# A nanobody on the β-sheet face of GrlR

The surface covered here is a run of β-strands, with adjoining loops, on GrlR, a negative regulator of bacterial type III secretion. It presents small and aliphatic side chains, glycines and a histidine, with polar and charged residues among them. The binder is a nanobody of 112 residues that meets this face with its three CDR loops and part of its framework.

Target sequence: MTVEALWSVEFVSNAGDVGAGVAIFENGNIYGGDGTYYYTGKYKIANSQVDATVKVVHYAGQPLSIFGHDPQPFDLTIGGPVSDSVMNLAGIRMDDVSKHMGLRLTKRAELP

Starting nanobody: EVQLVESGGGLVQAGGSLRLSCVASGIDVSKSFLAWYRQPPGNERDWVATIGRRLLTYADSVKGRFTVSRDNAKNTLYLQMNSLEPEDTATYYCWDYFRFIWGQGTLVTVSS

Folding the sequences together gives this model.
Amino acid sequence: MTVEALWSVEFVSNAGDVGAGVAIFENGNIYGGDGTYYYTGKYKIANSQVDATVKVVHYAGQPLSIFGHDPQPFDLTIGGPVSDSVMNLAGIRMDDVSKHMGLRLTKRAELP
Amino acid sequence: EVQLVESGGGLVQAGGSLRLSCVASGIDVSKSFLAWYRQPPGNERDWVATIGRRLLTYADSVKGRFTVSRDNAKNTLYLQMNSLEPEDTATYYCWDYFRFIWGQGTLVTVSS
Repeated sequence: MTVEALWSVEFVSNAGDVGAGVAIFENGNIYGGDGTYYYTGKYKIANSQVDATVKVVHYAGQPLSIFGHDPQPFDLTIGGPVSDSVMNLAGIRMDDVSKHMGLRLTKRAELP
Repeated sequence: EVQLVESGGGLVQAGGSLRLSCVASGIDVSKSFLAWYRQPPGNERDWVATIGRRLLTYADSVKGRFTVSRDNAKNTLYLQMNSLEPEDTATYYCWDYFRFIWGQGTLVTVSS
């Protein structure tokens, strides 16, 4: 309920690369992107935890993600404790758990 | 004031074992997304292993030889290193993905 908003996302991979983007959480759906990739997904809230699955797709620039050369779409499982202002979440590549990231989401705007 | 302090480094013969500690303050290790990295002399930091609530994974170069664990009562992350090789020589750091902070590092030297 409190998670429905526009969020900024700061993320760092286990390879040490950093990035940032924006994401919208609305009605069980996630939409977002950065300068290179866009994101679509779904989330659920239970027991003060968010769990999400997000598809990441290259749309512009060099196909270099925070995990390296990623020209093909990939999926993330994302989870962590819910908060109404800042969420600290873990992201894990569904195709390779050795590729993972930390995400810090900060609420920036209410949805129109 | 969040702090990570590594200890337990030293000189060890090839084939030997060593256990590193990362004592945390200002954060709860049981709710954190933490990693070990290492920086060989003159090189970049390399990812070694990661532990989170739903993740425990290792770099291929250390699988079967290194084990990460935590002691929540002591708020401490451990790295057990067995079957050490000269190429394991590095300064070892712990890292907090949620807070983007490093410890000061502890030096491990493996002699042949």

Every structure described, and every rise or fall in binding, is a computational estimate rather than a measurement. Residues are numbered sequentially along each chain, without an antibody numbering scheme. Each round makes one or more replacements in the template, the best design so far, and is judged against it.

## CDR2 and the aromatic residues of CDR3

The first round makes G52→Y in CDR2, where the binder's glycine has no steady contact with the target. The replacement is a large predicted gain for binding. The tyrosine lies against target A90 and I92, and binder T57 picks up target S98. Meanwhile binder R54 loses its salt bridge to target D51, and binder L55 leaves target H100. The ring probably covers a nonpolar patch that glycine leaves bare, which would outweigh those losses. This design becomes the template.

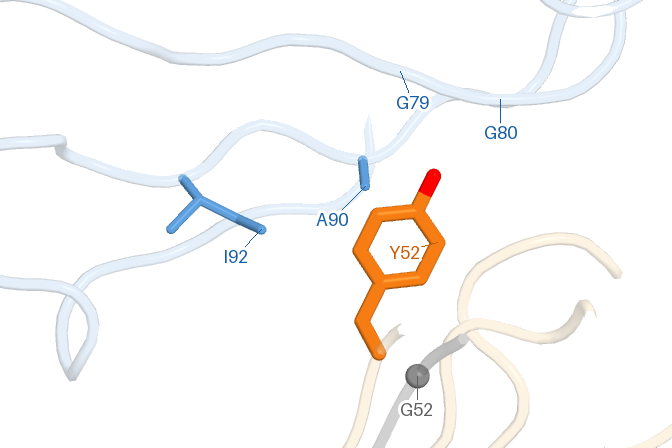
G52→Y beside target G79, G80, A90 and I92, with the old residue in gray, the new one in orange and the target's residues in blue. Each close-up shows one of several predicted models, with close polar atoms joined by dashes; some don't hold up in repeat predictions, and the text doesn't count them.

Round 2 combines T57→Q/F98→G. Binder T57, in CDR2, rests on target V97 and S98, while binder F98, in CDR3, spreads over target G80, P81, N88, L89 and A90. Following the pair, predicted binding is sharply reduced, and the nanobody cannot be placed reliably. Removing a broad aromatic contact is a plausible cause, but the effects of the two replacements cannot be separated.

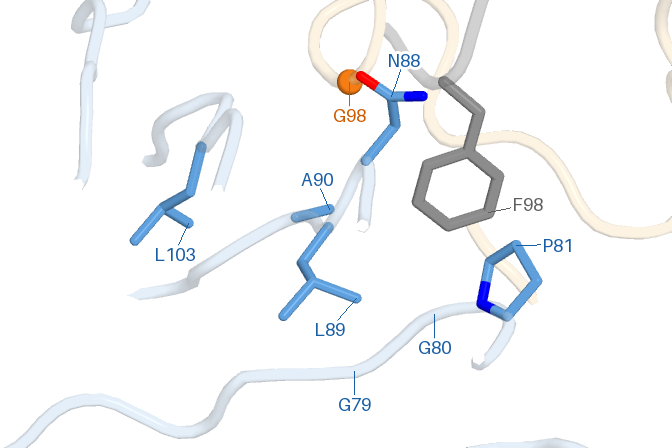
F98→G with target G79, G80, P81, N88, L89, A90 and L103.

Y52→R exchanges the ring on target A90 and I92 for a long, charged side chain. In the model, this strongly destabilizes the complex, leaving no dependable binding geometry. Alanine and isoleucine offer nothing to compensate a charge, so arginine is probably a poor cover for them.

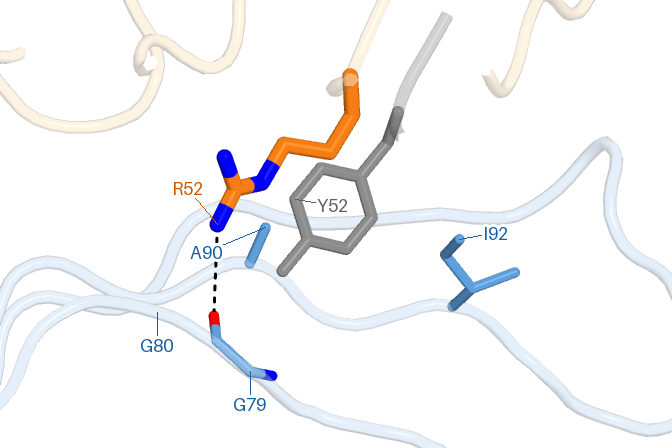
Y52→R beside target G79, G80, A90 and I92.

Round 4 makes Y97→E in CDR3, where the binder's tyrosine leans on target H100. It is a large predicted loss for binding, and the arrangement of the complex becomes uncertain. Glutamate lacks the flat surface of a ring and is costly to withdraw from water, and either could matter here.

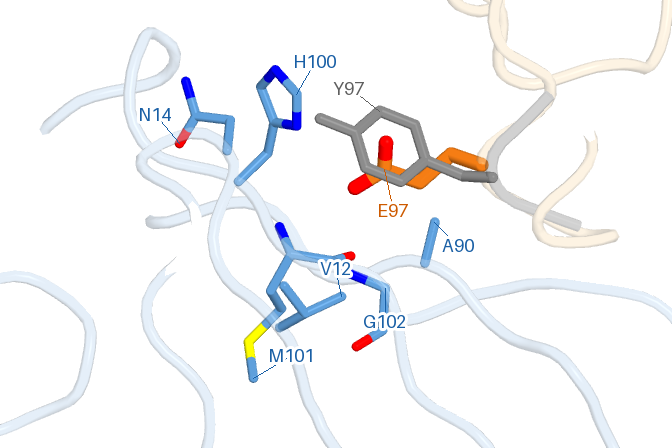
Y97→E among target V12, N14, A90, H100, M101 and G102.

Binder T50, in CDR2, both touches target H100 and forms a hydrogen bond with it. Following T50→I, computed binding is greatly reduced, with no well-defined placement on the target. Isoleucine keeps the branched shape of threonine but is larger and has no hydroxyl, suggesting that the histidine needs a compact polar partner.

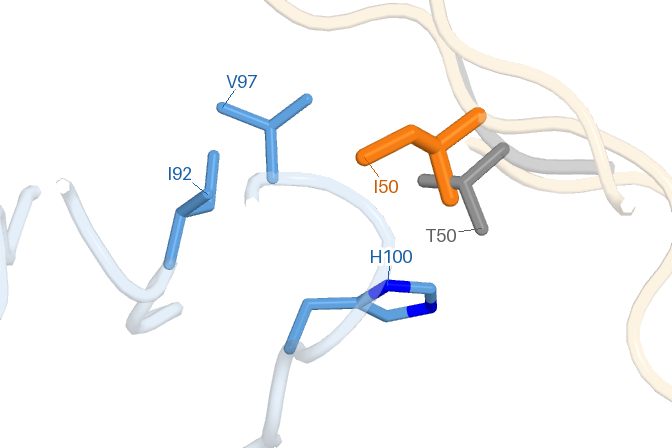
T50→I near target I92, V97 and H100.

## CDR3 and the rim of the site

Round 6 makes R99→N at a CDR3 position that has no lasting contact with the target. The replacement is predicted to stabilize the complex. The asparagine makes no steady contact either, so the contacts do not explain the gain, though an effect on loop shape or overall charge is possible. N99 joins Y52 in the template.

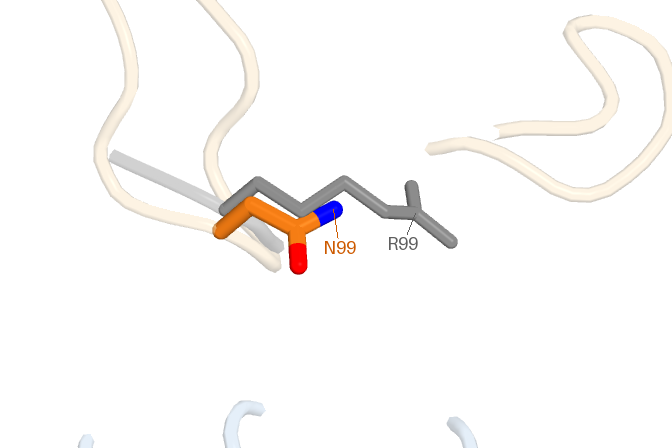
R99→N, with no target residue close enough to be drawn.

R53→N alters a CDR2 arginine that, in this template, forms a salt bridge with target D51. It is a large loss for modelled binding. The asparagine finds no regular partner on the target. Being shorter and neutral, it presumably cannot reach the aspartate or replace the attraction between opposite charges.

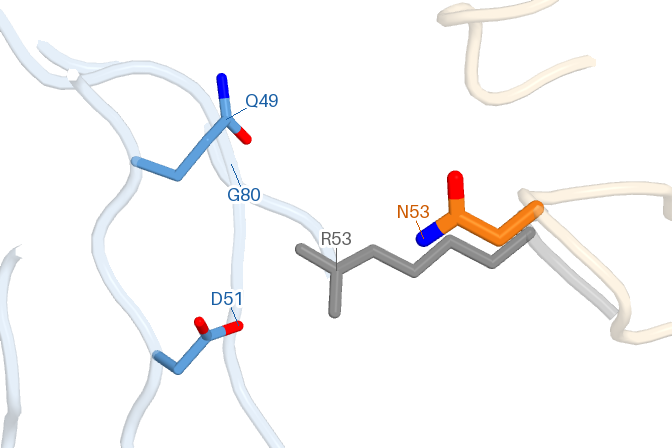
R53→N with target Q49, D51 and G80.

Round 8 makes F98→M. The binder's phenylalanine lies across target P81, N88, L89 and A90, and a backbone hydrogen bond links it to N88. Following the replacement, predicted binding is reduced. Methionine keeps that hydrogen bond and the contacts with N88, L89 and A90, but loses P81. Aromatic rings sit well against proline, and a flexible chain appears to be only a partial substitute.

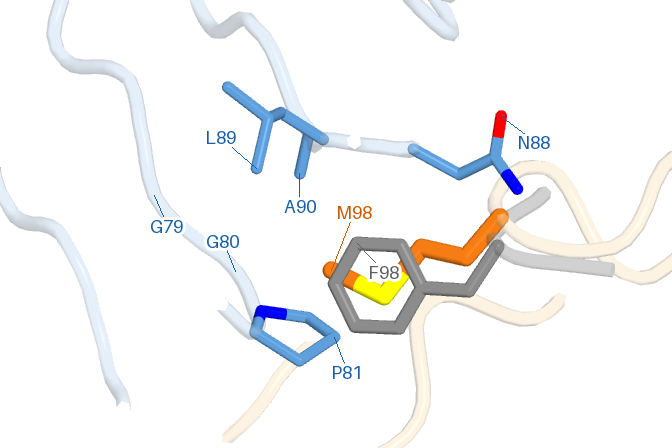
F98→M over target G79, G80, P81, N88, L89 and A90.

## The strands bearing target A90 and H100

Binder F33, in CDR1, spans target A90, H100 and M101. F33→N severely destabilizes the computed complex, and no trustworthy binding mode emerges. A small amide probably cannot fill the space between these residues, and it brings polar atoms to a place that held a hydrocarbon ring.

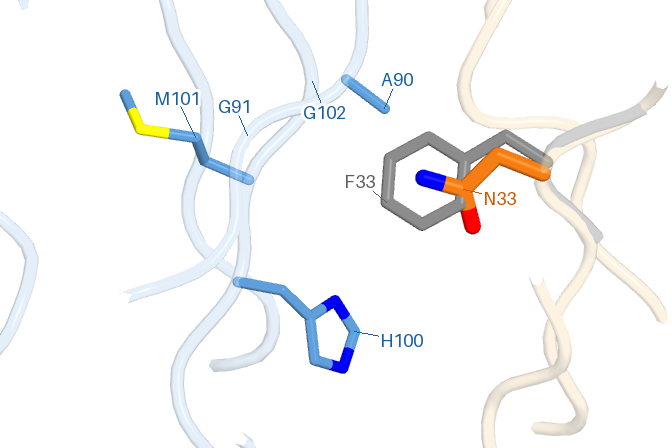
F33→N facing target A90, G91, H100, M101 and G102.

Round 10 makes T50→K, again replacing the binder threonine that touches and hydrogen-bonds to target H100. This is a large predicted loss for binding, and the nanobody's position is unresolved. Lysine can donate hydrogen bonds, but it is long and charged. Together with the isoleucine result, this suggests that the site needs both the small size and the hydroxyl of threonine, although neither variant tests those separately.

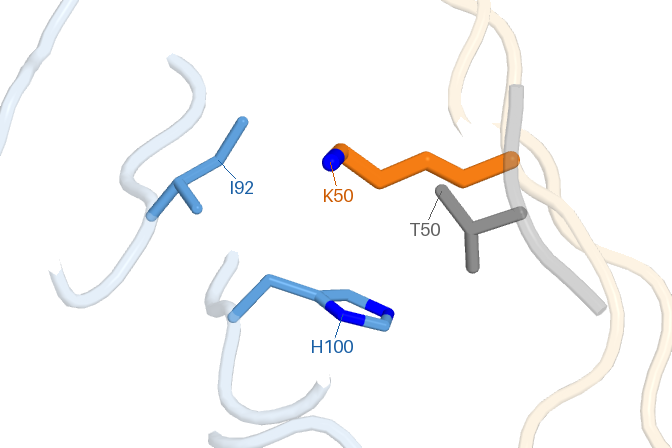
T50→K near target I92 and H100.

Y97→A trims to a methyl group the binder side chain that now rests on target H100 and G102. Following it, expected binding falls steeply, and the model settles on no reliable complex. Alanine adds no charge, so the earlier loss with glutamate need not come from charge alone. The missing ring is common to both.

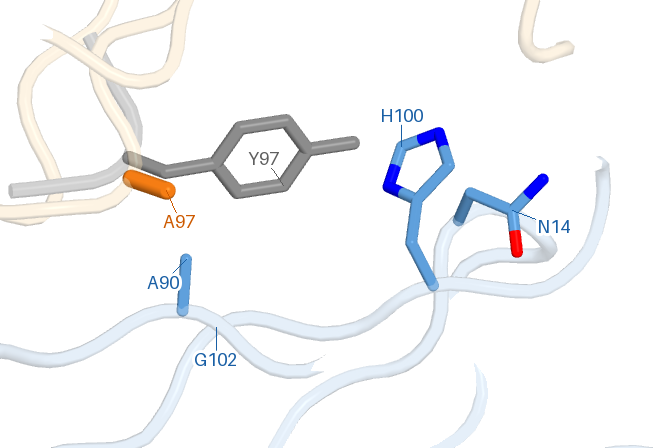
Y97→A with target N14, A90, H100 and G102.

Round 12 makes F98→L, replacing the binder ring that covers target P81, N88, L89 and A90. The replacement is predicted to destabilize the complex. Leucine retains the backbone hydrogen bond to N88 and touches L89 and A90, but no longer rests against P81 or N88. As with methionine, nonpolar character seems enough to preserve the pose, while the fuller contact needs the breadth of phenylalanine.

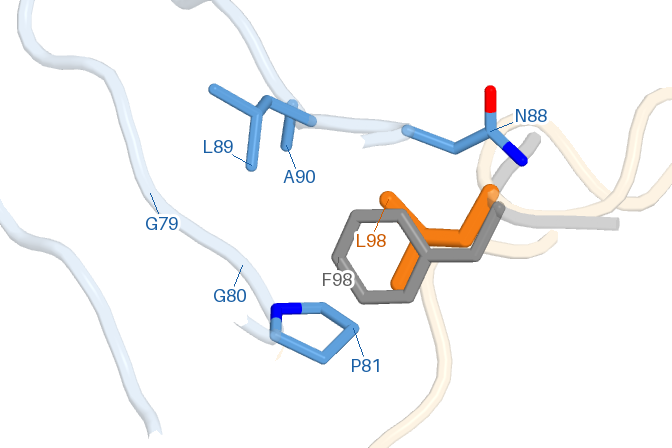
F98→L over target G79, G80, P81, N88, L89 and A90.

F33→V puts a short, branched side chain in place of the binder ring on target A90, H100 and M101. It is a heavy loss for computed binding, with no convincing placement of the nanobody. Valine is nonpolar yet fares poorly, as asparagine does, which points to size and shape as requirements.

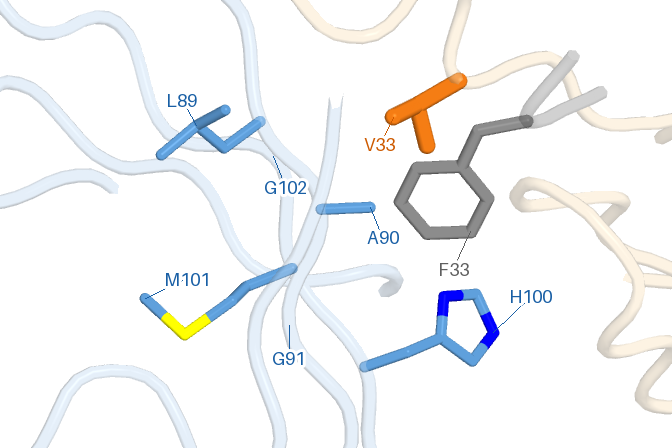
F33→V facing target L89, A90, G91, H100, M101 and G102.

Round 14 makes Y97→R at the binder's contact with target H100 and G102. Following the replacement, predicted binding is much reduced, and the geometry of the complex is in doubt. Arginine has length and a flat end, but evidently these do not stand in for a neutral ring. A glycine in a strand leaves backbone exposed, and an aromatic face is probably the better cover for it.

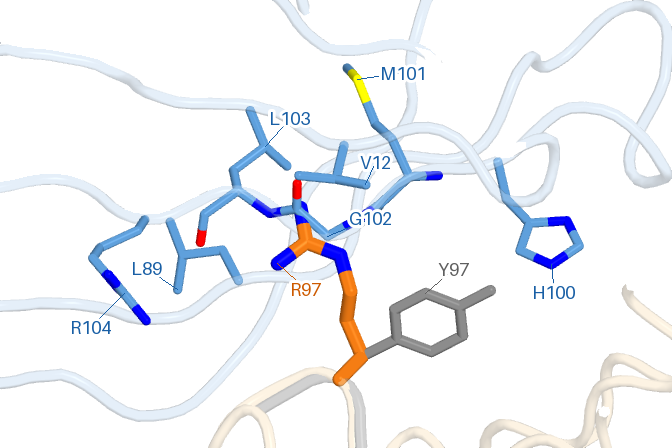
Y97→R, laid onto the earlier design's pose, with target V12, L89, H100, M101, G102, L103 and R104.

## CDR1 and CDR2 around target A90 and I92

F33→M/Y52→R changes two binder rings that share target A90, with F33 also touching target H100 and M101, and Y52 target I92. The pair greatly destabilizes the modelled complex. Methionine holds A90 and H100 but loses M101, while arginine only grazes target G79 and G80. Since Y52→R is already a large predicted loss alone, this round says little about methionine at position 33.

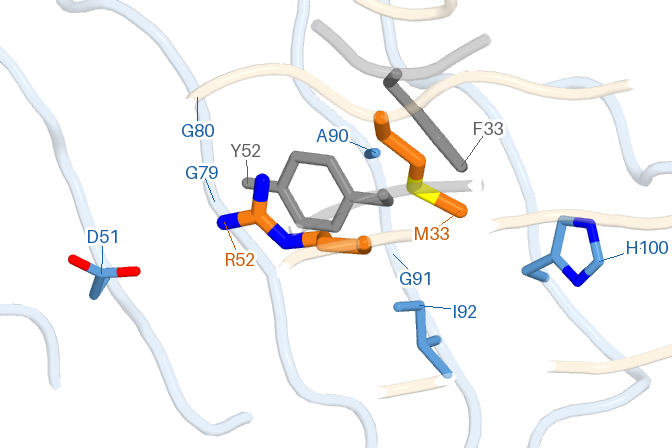
F33→M/Y52→R with target D51, G79, G80, A90, G91, I92 and H100.

Round 16 makes F33→T by itself, at the same binder contact with target A90, H100 and M101. It is a large predicted loss for binding and yields no credible docked arrangement. Threonine, valine and asparagine differ in polarity but are all much smaller than phenylalanine, so unfilled space is the simplest shared explanation.

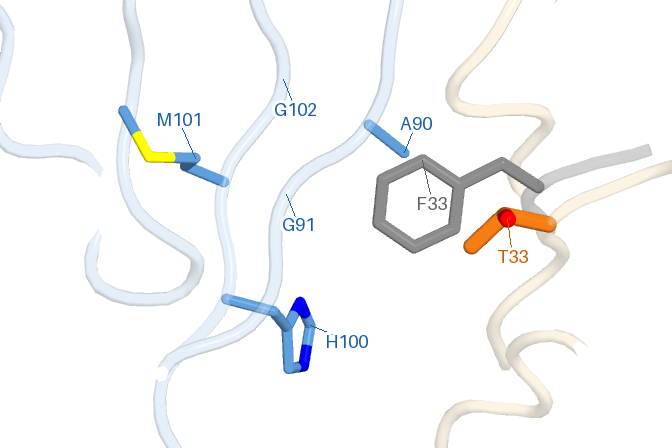
F33→T facing target A90, G91, H100, M101 and G102.

Y52→S keeps a hydroxyl on the binder but removes the ring from target A90 and I92. Following it, computed binding is strongly reduced. Serine makes no persistent contact. Binder L55 returns to target H100, while binder R53 loses its salt bridge to target D51 and binder T57 leaves target S98. This partly reverses the first round, suggesting that the ring also positions the rest of CDR2.

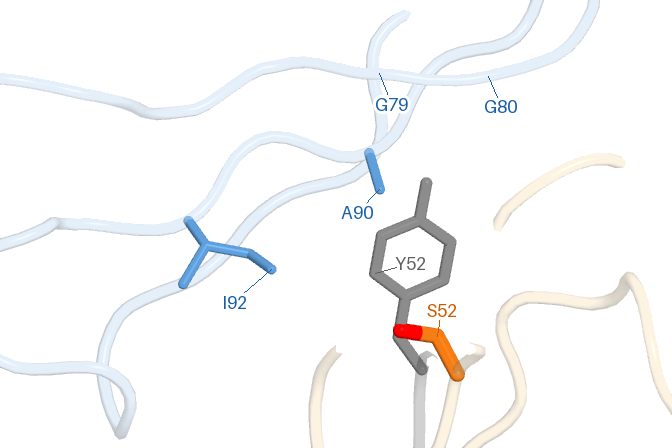
Y52→S beside target G79, G80, A90 and I92.

Round 18 makes T57→F, where the binder's threonine sits against target V97 and S98. The replacement is predicted to destabilize the complex considerably. The phenylalanine touches target I92 and V97 but not S98, and binder L55 loses its own contacts with I92 and V97. The new ring appears to displace a neighbor from surface that was already covered.

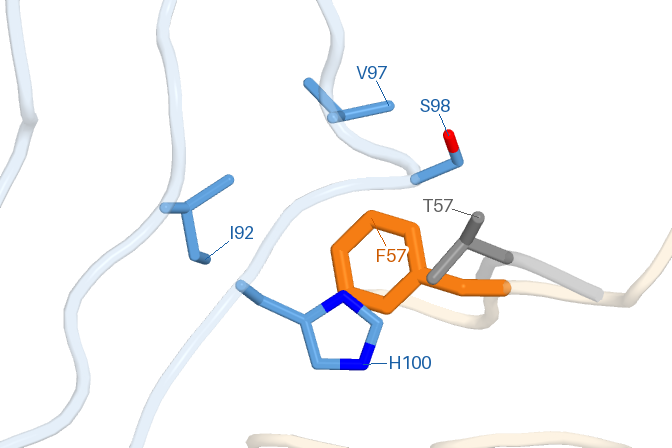
T57→F with target I92, V97, S98 and H100.

## CDR3 along the strand bearing target G102 and R104

Y97→F/F100→R changes two CDR3 residues. Binder Y97 rests on target H100 and G102, and binder F100 lies against target R104. The pair is a predicted gain for binding. F97 keeps the tyrosine's contacts and also touches target N14. Binder R100 stays against target R104 and forms a hydrogen bond to the backbone of target E10, although it brings two positive charges close together.

The result suggests that position 97 needs its ring more than its hydroxyl, and the new hydrogen bond may help offset the charge repulsion. Neither replacement is tested alone, so the gain belongs to the pair, and both are carried forward.

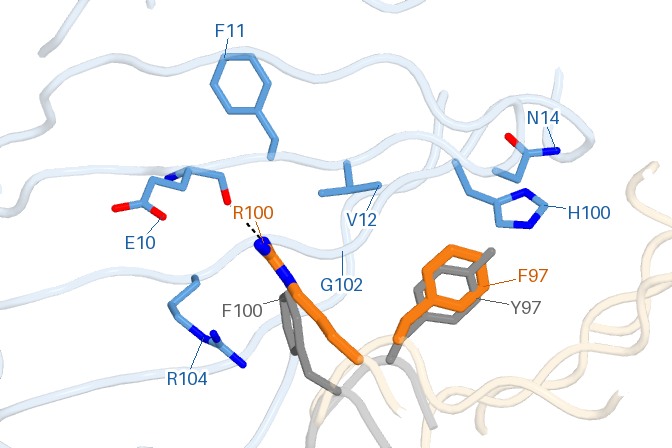
Y97→F/F100→R with target E10, F11, V12, N14, H100, G102 and R104.

## The assembled interface

The best design overall carries G52→Y/Y97→F/R99→N/F100→R. It is predicted to bind far better than the starting nanobody, and its interface is modelled with confidence.

Final nanobody: EVQLVESGGGLVQAGGSLRLSCVASGIDVSKSFLAWYRQPPGNERDWVATIYRRLLTYADSVKGRFTVSRDNAKNTLYLQMNSLEPEDTATYYCWDFFNRIWGQGTLVTVSS

In this complex, binder Y52 also hydrogen-bonds to the backbone of target G79, and binder R53 engages both target Q49 and D51. Binder F98 now has a backbone hydrogen bond with target R104. In the framework, binder Y37 hydrogen-bonds to the backbone of target N14, and binder W47 lies against target N14, S98 and H100. These framework contacts are present from the start and are not tested by any round.

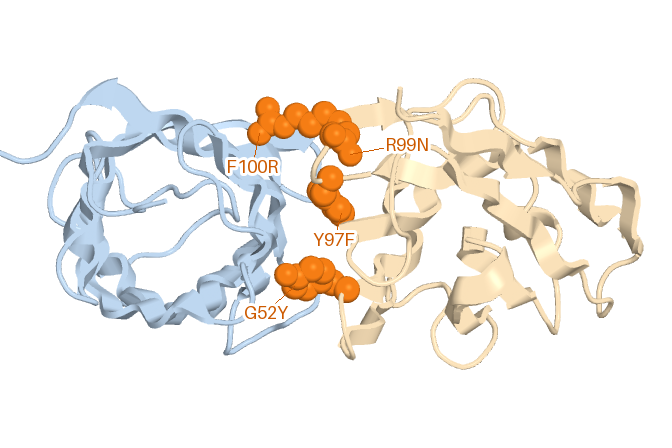
The whole final complex, with the target in pale blue, the binder in pale orange and the side chains that differ from the start as orange spheres.

## What GrlR asks of a binder

The predictions favor aromatic rings over the low-lying parts of the sheet. Binder F33 covers target A90, H100 and M101, and binder Y52 covers target A90 and I92. Phenylalanine or tyrosine at binder position 97 lies over target H100 and G102, while binder F98 reaches from target A90 to P81. Small side chains at 33, 52 and 97, and charged ones at 52 and 97, bring large predicted losses. Methionine or leucine at 98 costs less but still falls short of the ring.

The models also favor two specific polar partners: a compact hydroxyl at binder position 50 for target H100, and an arginine at 53 for target D51. Longer or purely nonpolar side chains at 50, and a short neutral one at 53, are best avoided. Aromatic bulk is not favored everywhere, since threonine at 57 does better than a ring that appears to crowd binder L55. In CDR3, the predictions prefer asparagine at 99 for reasons the contacts do not reveal, and they support arginine at 100 only as tested, together with F97.